Residue replacements in a nanobody against an Enterococcus bacteriocin immunity protein

The nanobody covered a largely helical surface of a bacteriocin immunity protein from Enterococcus, where aromatic and aliphatic side chains lay among asparagines and threonines, and extended onto a neighbouring loop. All structures and binding outcomes described here were computed, not measured.

Target sequence: MDKESKQLVHALYNSLGSNHEENYVELKEVLMKVYKKLDKPINDDLVMSRLVNYIYFKNLTQKLKFTEEQNQIITKMNEIAKTAGVNNAYKGYLGSVSQFD

Starting nanobody, numbered sequentially: EVQLVESGGRLVRTGGSLRLSCAASGRTSGRRVVGWFRQAPGKEREVVAAIRWRDGSSWHADFVKGRFTISRDNAKNTVYLQMNSLKPEDTAVYYCAAVVSEDGRFPGDSYWGQGTQVTVSS

In silico complex, binder last:
Amino acid sequence: MDKESKQLVHALYNSLGSNHEENYVELKEVLMKVYKKLDKPINDDLVMSRLVNYIYFKNLTQKLKFTEEQNQIITKMNEIAKTAGVNNAYKGYLGSVSQFD
Amino acid sequence: EVQLVESGGRLVRTGGSLRLSCAASGRTSGRRVVGWFRQAPGKEREVVAAIRWRDGSSWHADFVKGRFTISRDNAKNTVYLQMNSLKPEDTAVYYCAAVVSEDGRFPGDSYWGQGTQVTVSS
Repeated sequence: MDKESKQLVHALYNSLGSNHEENYVELKEVLMKVYKKLDKPINDDLVMSRLVNYIYFKNLTQKLKFTEEQNQIITKMNEIAKTAGVNNAYKGYLGSVSQFD
Repeated sequence: EVQLVESGGRLVRTGGSLRLSCAASGRTSGRRVVGWFRQAPGKEREVVAAIRWRDGSSWHADFVKGRFTISRDNAKNTVYLQMNSLKPEDTAVYYCAAVVSEDGRFPGDSYWGQGTQVTVSS
């Protein structure tokens, strides 16, 4: 059984289906990269914090819109992300796909 | 409820510099992301730069990298956009926008300022 962080990332990924619009394709790429990172013994809180803030940013630009089901998944991701506290290891990466490499 | 007020827009010559300010007031706790957007006449609104309020992590669109810098002043509840090497194509109304989520529920609420005009003459 996968840990909750991986289950949420997987659920969001699957919910996007085969959407071919550029911003949704980018989000699926980000989710796949995060999923792979969560396979390792790392600080899940940090990775989830970066992911959730990326999603908030993309939503603000109005280039991504989500269903209520997806909003609920992201809300649960944010509950995990909030335990990360303040992390200053990352600058200039807010909207970047490469922060997940 | 959050109010955002932009200021600093004016006429400036090509090659000039300008700093825009976005002052926030009201219930600003839970602020997540603040962004600068611009819209030229007859064009779609586009994102210029954004900053994560919590730690100051920032992003800039490729068309402004090296010329514009977003920053924040936590104590003043203010976000800035420093614009250098201005070009006529930077002429637009510049808007500040913020996403706020005090309770952690996505997507939260988005708030927009009324805009400040930047005009770059040749």

In the starting design, binder V33, V99 and the framework residues F37 and V47 covered the target's helical patch of Y56, F57, L60 and T61. CDR2 ran along the target loop around G92 and L94, while F106 in CDR3 sat among target I55, Y56, N59, F66, N71 and I74.

The first mutant combined R32K in CDR1 with R54M and W59Y in CDR2, and ranked level with the starting design. K32 still touched target Y56 but lacked the arginine's hydrogen bonds to N53 and N78. M54 exchanged a hydrogen bond to the target G85 backbone for contact with V86, and Y59 stayed against target F57 and L94. Gains and losses may have cancelled, and the replacements were not kept.

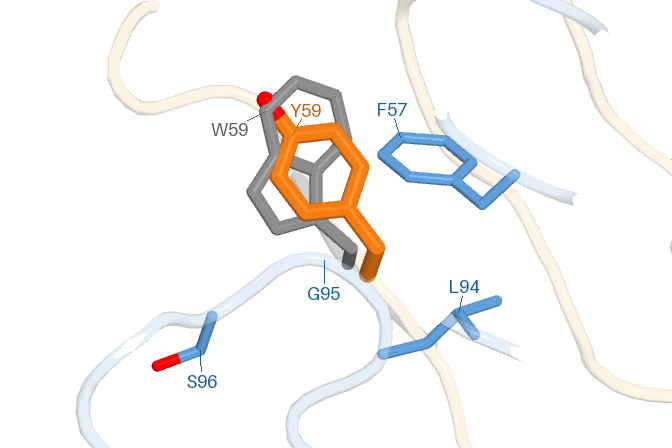
W59Y beside target F57, L94 and G95, with the old side chain in gray, the new one in orange and target residues in blue. In every panel, a dashed line is a polar contact in that particular model; only those that persist from model to model count as bonds in the text.

F106R in CDR3 was predicted to weaken binding greatly. The phenylalanine had lain between target helices, its backbone hydrogen-bonded to T75, whereas the arginine mutant could not be placed reliably. A charged group probably suited this partly nonpolar pocket poorly.

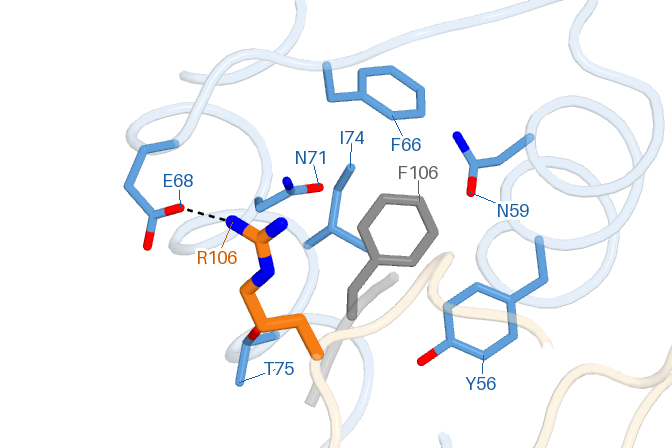
F106R among target Y56, N59, F66, N71 and I74.

With S29F, S58T and V99N, one in each CDR, the nanobody ranked far lower. Binder S29 had made no steady contact, S58 had paired its backbone with target G92 and Y93, and V99 had rested on target Y56 and L60. The mutant had no dependable bound structure, and the loss could not be assigned to any one replacement.

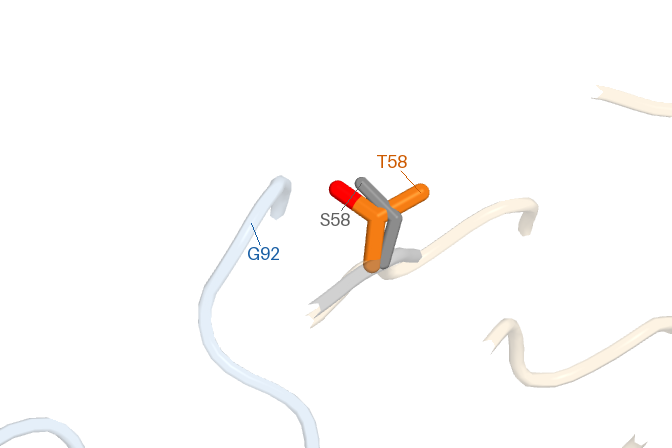
S58T near target G92, with the mutant laid onto the earlier design's pose.

S58Q in CDR2 left the ranking essentially unchanged and was not retained. Glutamine made the same hydrogen bonds to target G92 and Y93 as serine. These joined backbone to backbone, which may explain why the longer side chain mattered little.

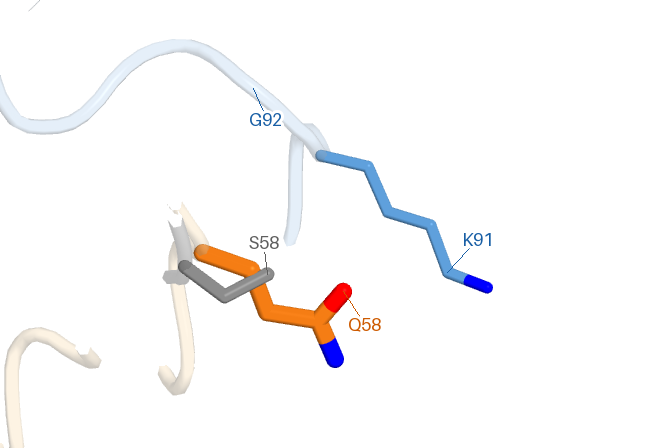
S58Q next to target K91 and G92.

Together, V33R, S57E and S101I were predicted to weaken binding sharply. Binder V33 had contacted target F57 and L60, S101 had met target Y56, and S57 had only grazed the target loop. No trustworthy complex emerged. An arginine facing the nonpolar patch was a plausible cause, but it was not tested alone.

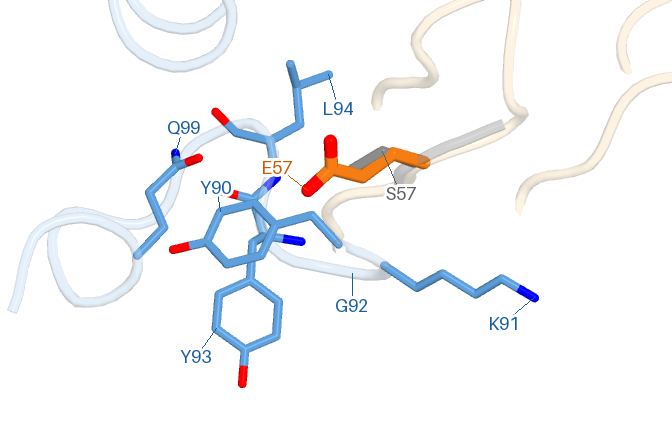
S57E near target Y90, K91, Y93 and L94, with the mutant superimposed on the earlier design's pose.

The CDR3 mutant V99Y ranked lower than the starting design. Valine had fitted against target Y56 and L60, but with tyrosine the binding arrangement became uncertain, perhaps because the ring was too large for the space.

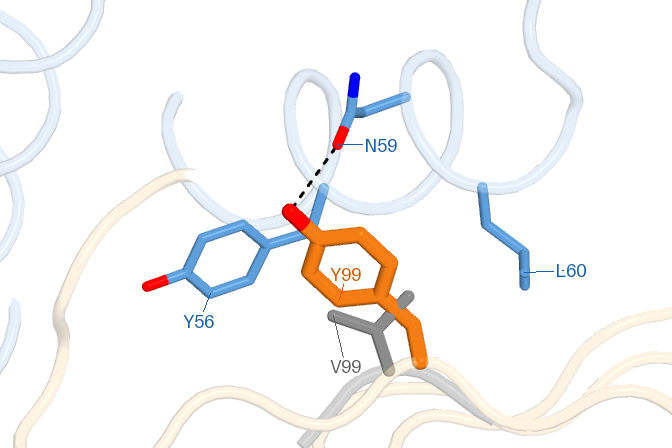
V99Y with target Y56, N59 and L60.

W59Y on its own made no appreciable difference to predicted binding, and tryptophan stayed. The tyrosine preserved the contacts with target F57, L94 and G95, suggesting that a smaller aromatic ring could serve equally well.

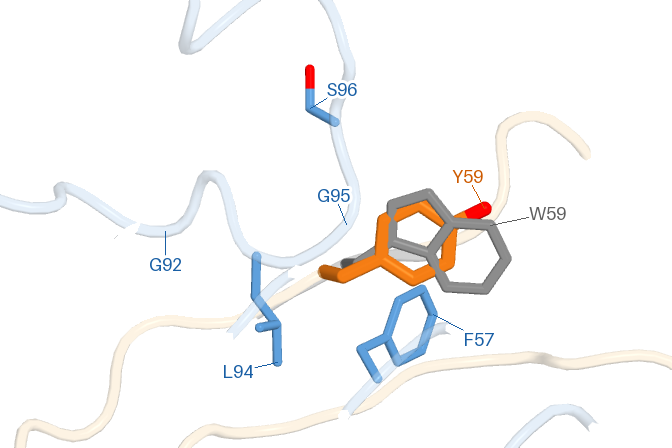
W59Y alongside target F57, L94 and G95.

F106S ranked far lower. The phenylalanine had reached target I55, F66 and I74, and with serine the nanobody found no well-defined position. So short and polar a side chain presumably left the pocket unfilled.

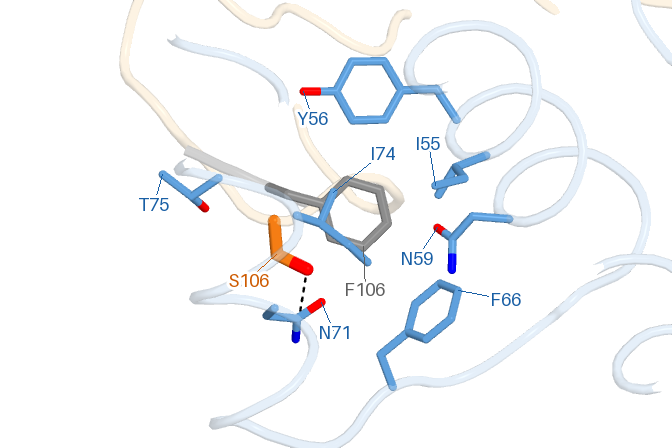
F106S amid target I55, Y56, F66, N71 and I74.

S110I in CDR3 was predicted to strengthen binding and became the best design so far. Serine had scarcely reached target L60, whereas isoleucine lay against it. The added nonpolar contact apparently outweighed the loss of the backbone hydrogen bond between binder S58 and target G92.

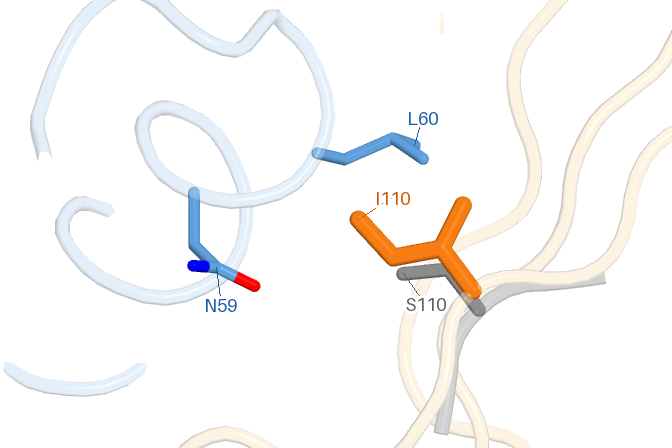
S110I beside target N59 and L60.

Added to that design, V99N ranked higher and was also carried forward. Asparagine retained valine's contacts with target Y56 and L60 and formed a hydrogen bond to the Y56 backbone, so its compact amide seemed to supply both fit and a polar link. Elsewhere, binder V33 reached target L94, binder D55 met target V86, and the bond from binder S58 to target G92 returned. The earlier loss with S29F, S58T and V99N therefore probably reflected the accompanying replacements or the different background.

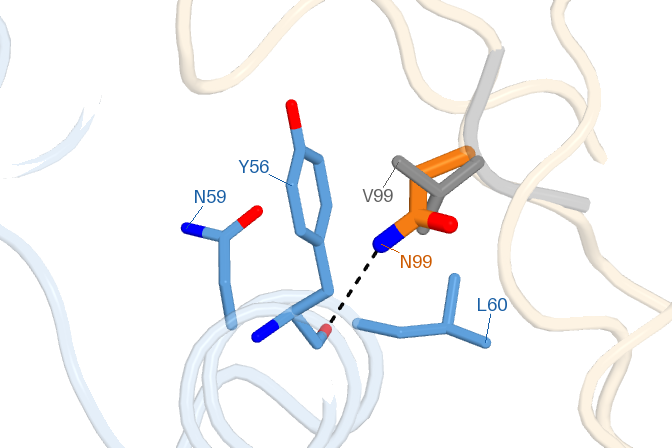
V99N next to target Y56, N59 and L60.

W59E in CDR2 ranked far below the best design so far. Glutamate still touched target F57 but lost G95, and binder R31 took over from R32 at target N53, Y56 and N78. Since tyrosine had been tolerated, this site appeared to prefer an aromatic ring to a carboxylate.

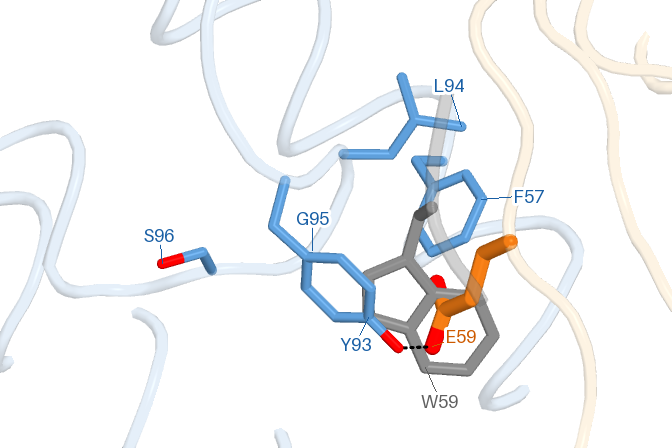
W59E with target F57, L94 and G95.

A mutant carrying R54W, D55M and F106L was predicted to weaken binding. W54 had no steady partner where arginine had brushed the target loop, and M55 contacted target N88 and A89 instead of V86 and A89. L106 kept most of the pocket contacts, although its backbone hydrogen bond moved from target T75 to N71. Binder R32 also lost its hydrogen bonds, and the effects of the three replacements could not be separated.

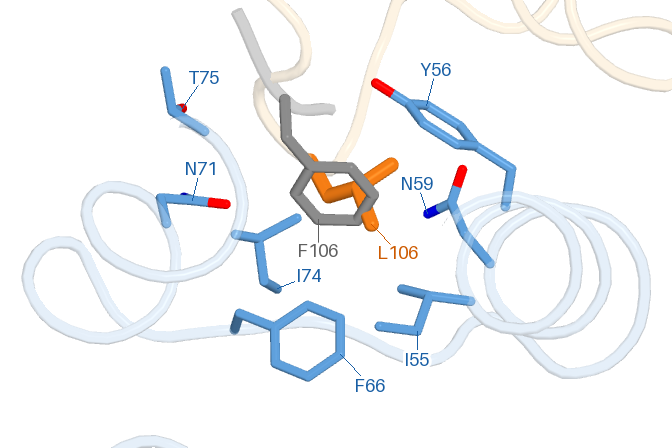
F106L among target I55, Y56, F66, N71, I74 and T75.

R32I in CDR1 lowered the ranking. Isoleucine maintained contact with target Y56 but could not hydrogen-bond to N53 and N78, and binder S58 lost its backbone pairing with the target loop. These losses were a possible explanation, although the earlier mutant containing R32K had lost the same bonds without a net penalty.

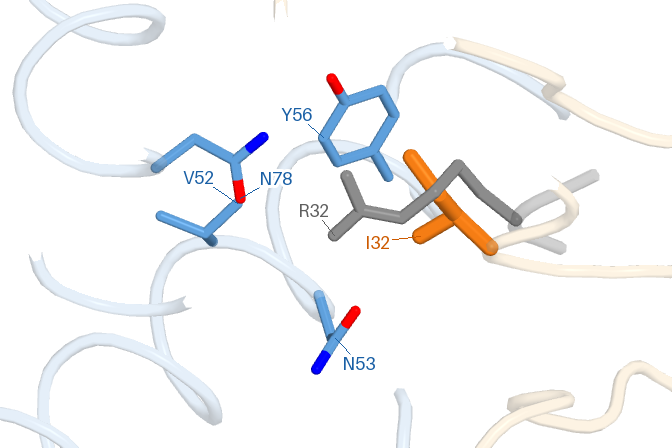
R32I near target V52, N53, Y56 and N78.

N99I was predicted to weaken binding substantially. Isoleucine touched target Y56, N59 and L60 but gave up the hydrogen bond to the Y56 backbone, and binder S58 again came unpaired from the loop. With the valine and tyrosine results, this suggested that a small hydrogen-bonding side chain was worth more here than added bulk.

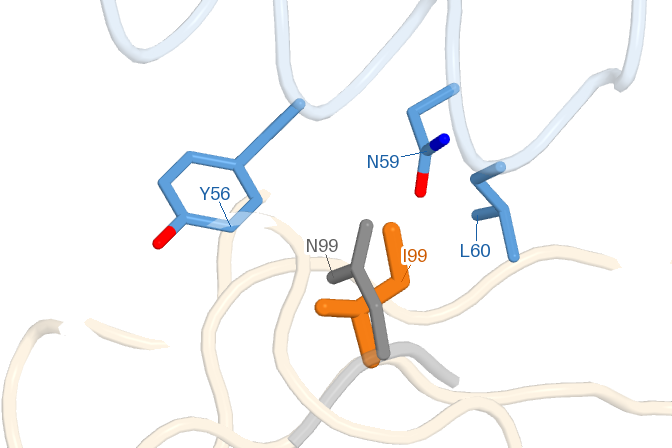
N99I alongside target Y56, N59 and L60.

Combining S58T, F106S and I110T gave a much lower ranking. The original residues had engaged the target loop, the pocket and L60, respectively, and the mutant could not be positioned with confidence. F106S had been very damaging alone and probably contributed, although the other replacements may have as well.

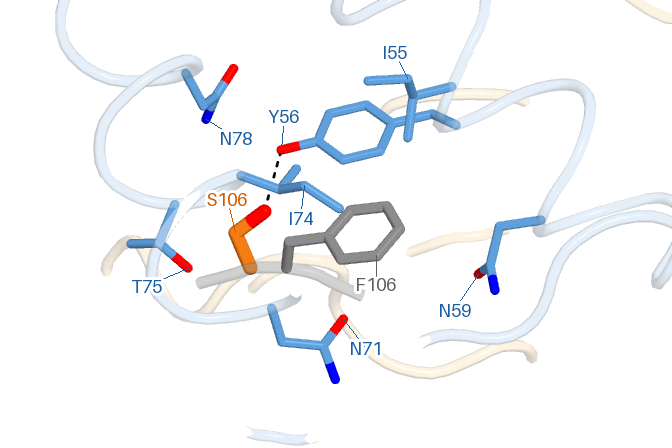
F106S with target I55, Y56, N59, N71 and I74.

P107H in CDR3 ranked lower. Proline had only skimmed target Y56, N59 and N71, while H107 made a hydrogen bond to N71 through its backbone. Binder N99 and S101 also gained hydrogen bonds, but R32 lost its bond to target N53, and V33 lost contact with target F57 and L94. The gains in CDR3 may thus have come at the expense of CDR1.

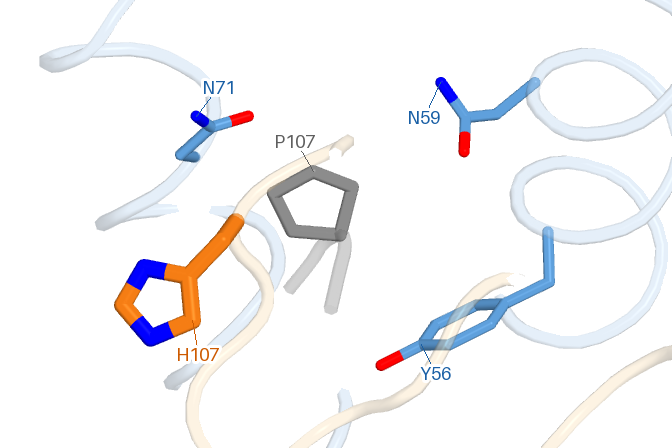
P107H beside target Y56, N59 and N71.

Predicted binding weakened when V33I, R54S and F106S were introduced together. I33 kept target Y56, F57 and L60 but not L94, and S54 met target V86. Of the target pocket, S106 touched only N71, making it the likeliest source of the loss. Binder P107 settled against target Y56 and N59, which may have made the decline milder than in the other F106S mutants.

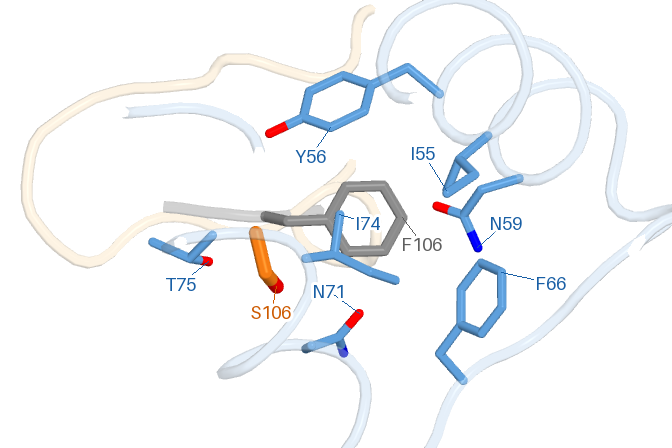
F106S and the surrounding target residues, including Y56, N59, F66 and N71.

The I110A mutant ranked much lower. Alanine hardly reached target L60, and binder R31 displaced R32 from target N53, Y56 and N78. As with the original serine, the side chain was probably too short to cover the leucine.

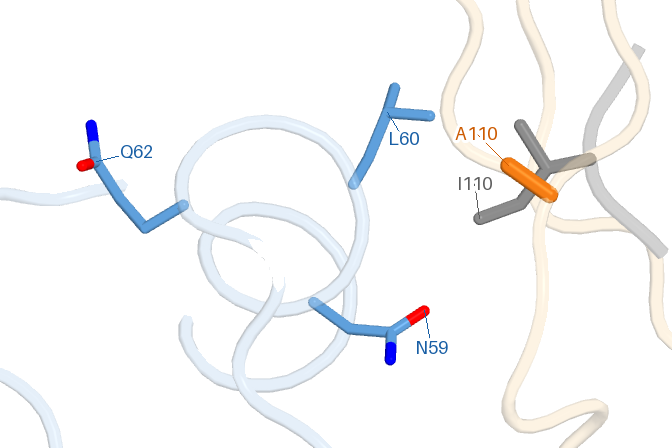
I110A near target N59, L60 and Q62.

V33I, R52N and G108K together were predicted to strengthen binding, and all three were kept. I33 lay against target Y56, F57 and L60 but gave up L94, while N52 exchanged the arginine's hydrogen bond to target N53 for contact with L94. Where glycine had lacked a steady partner, K108 formed a salt bridge with target E68. Binder D55 and N99 gained hydrogen bonds to target K91 and N59, respectively, although binder F37 lost contact with target T61. The new charge pair plausibly helped, but no mutant isolated it.

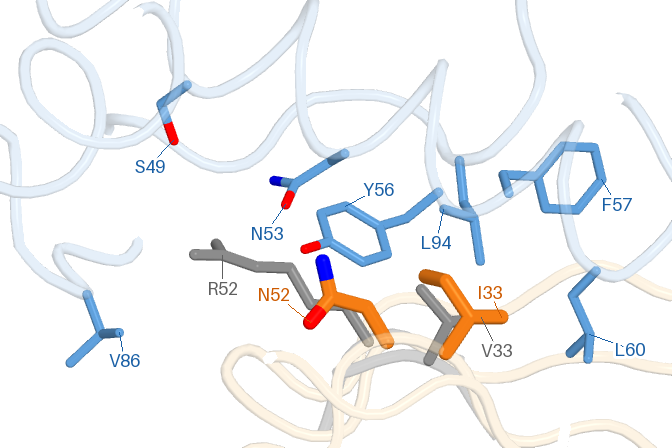
V33I and R52N with target N53, Y56, F57, L60 and L94.

This mutant was the best design overall. It differed from the starting nanobody by V33I, R52N, V99N, G108K and S110I, ranked far higher than it, and had a confidently predicted interface.

Final sequence: EVQLVESGGRLVRTGGSLRLSCAASGRTSGRRIVGWFRQAPGKEREVVAAINWRDGSSWHADFVKGRFTISRDNAKNTVYLQMNSLKPEDTAVYYCAANVSEDGRFPKDIYWGQGTQVTVSS

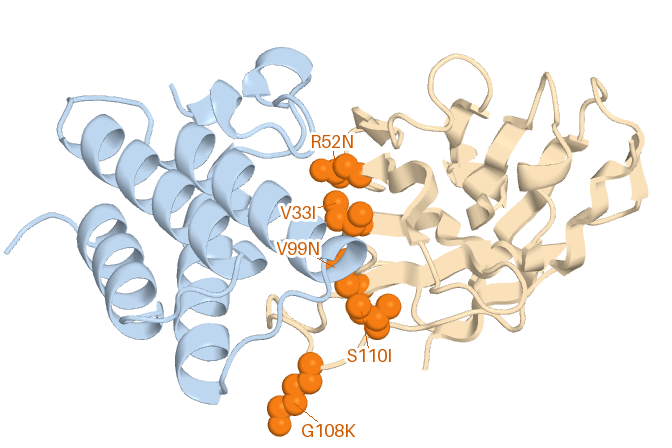
The whole final complex, with the target in pale blue, the binder in pale orange and side chains that differ from the start as orange spheres.

Overall, the predictions favored a binder that filled the target pocket around I55, F66 and I74 with phenylalanine at position 106, covered target F57 and L60 with aliphatic side chains at 33 and 110, and set an aromatic ring at 59 against target F57. Among polar residues, they favored asparagine at 99, bonded to the target Y56 backbone, and arginine over isoleucine at 32, facing target N53 and N78. Lysine at 108 opposite target E68 and asparagine at 52 were supported only in combination with I33. The predictions disfavored arginine or serine at 106, glutamate at 59, tyrosine or isoleucine at 99, histidine at 107 and short side chains at 110.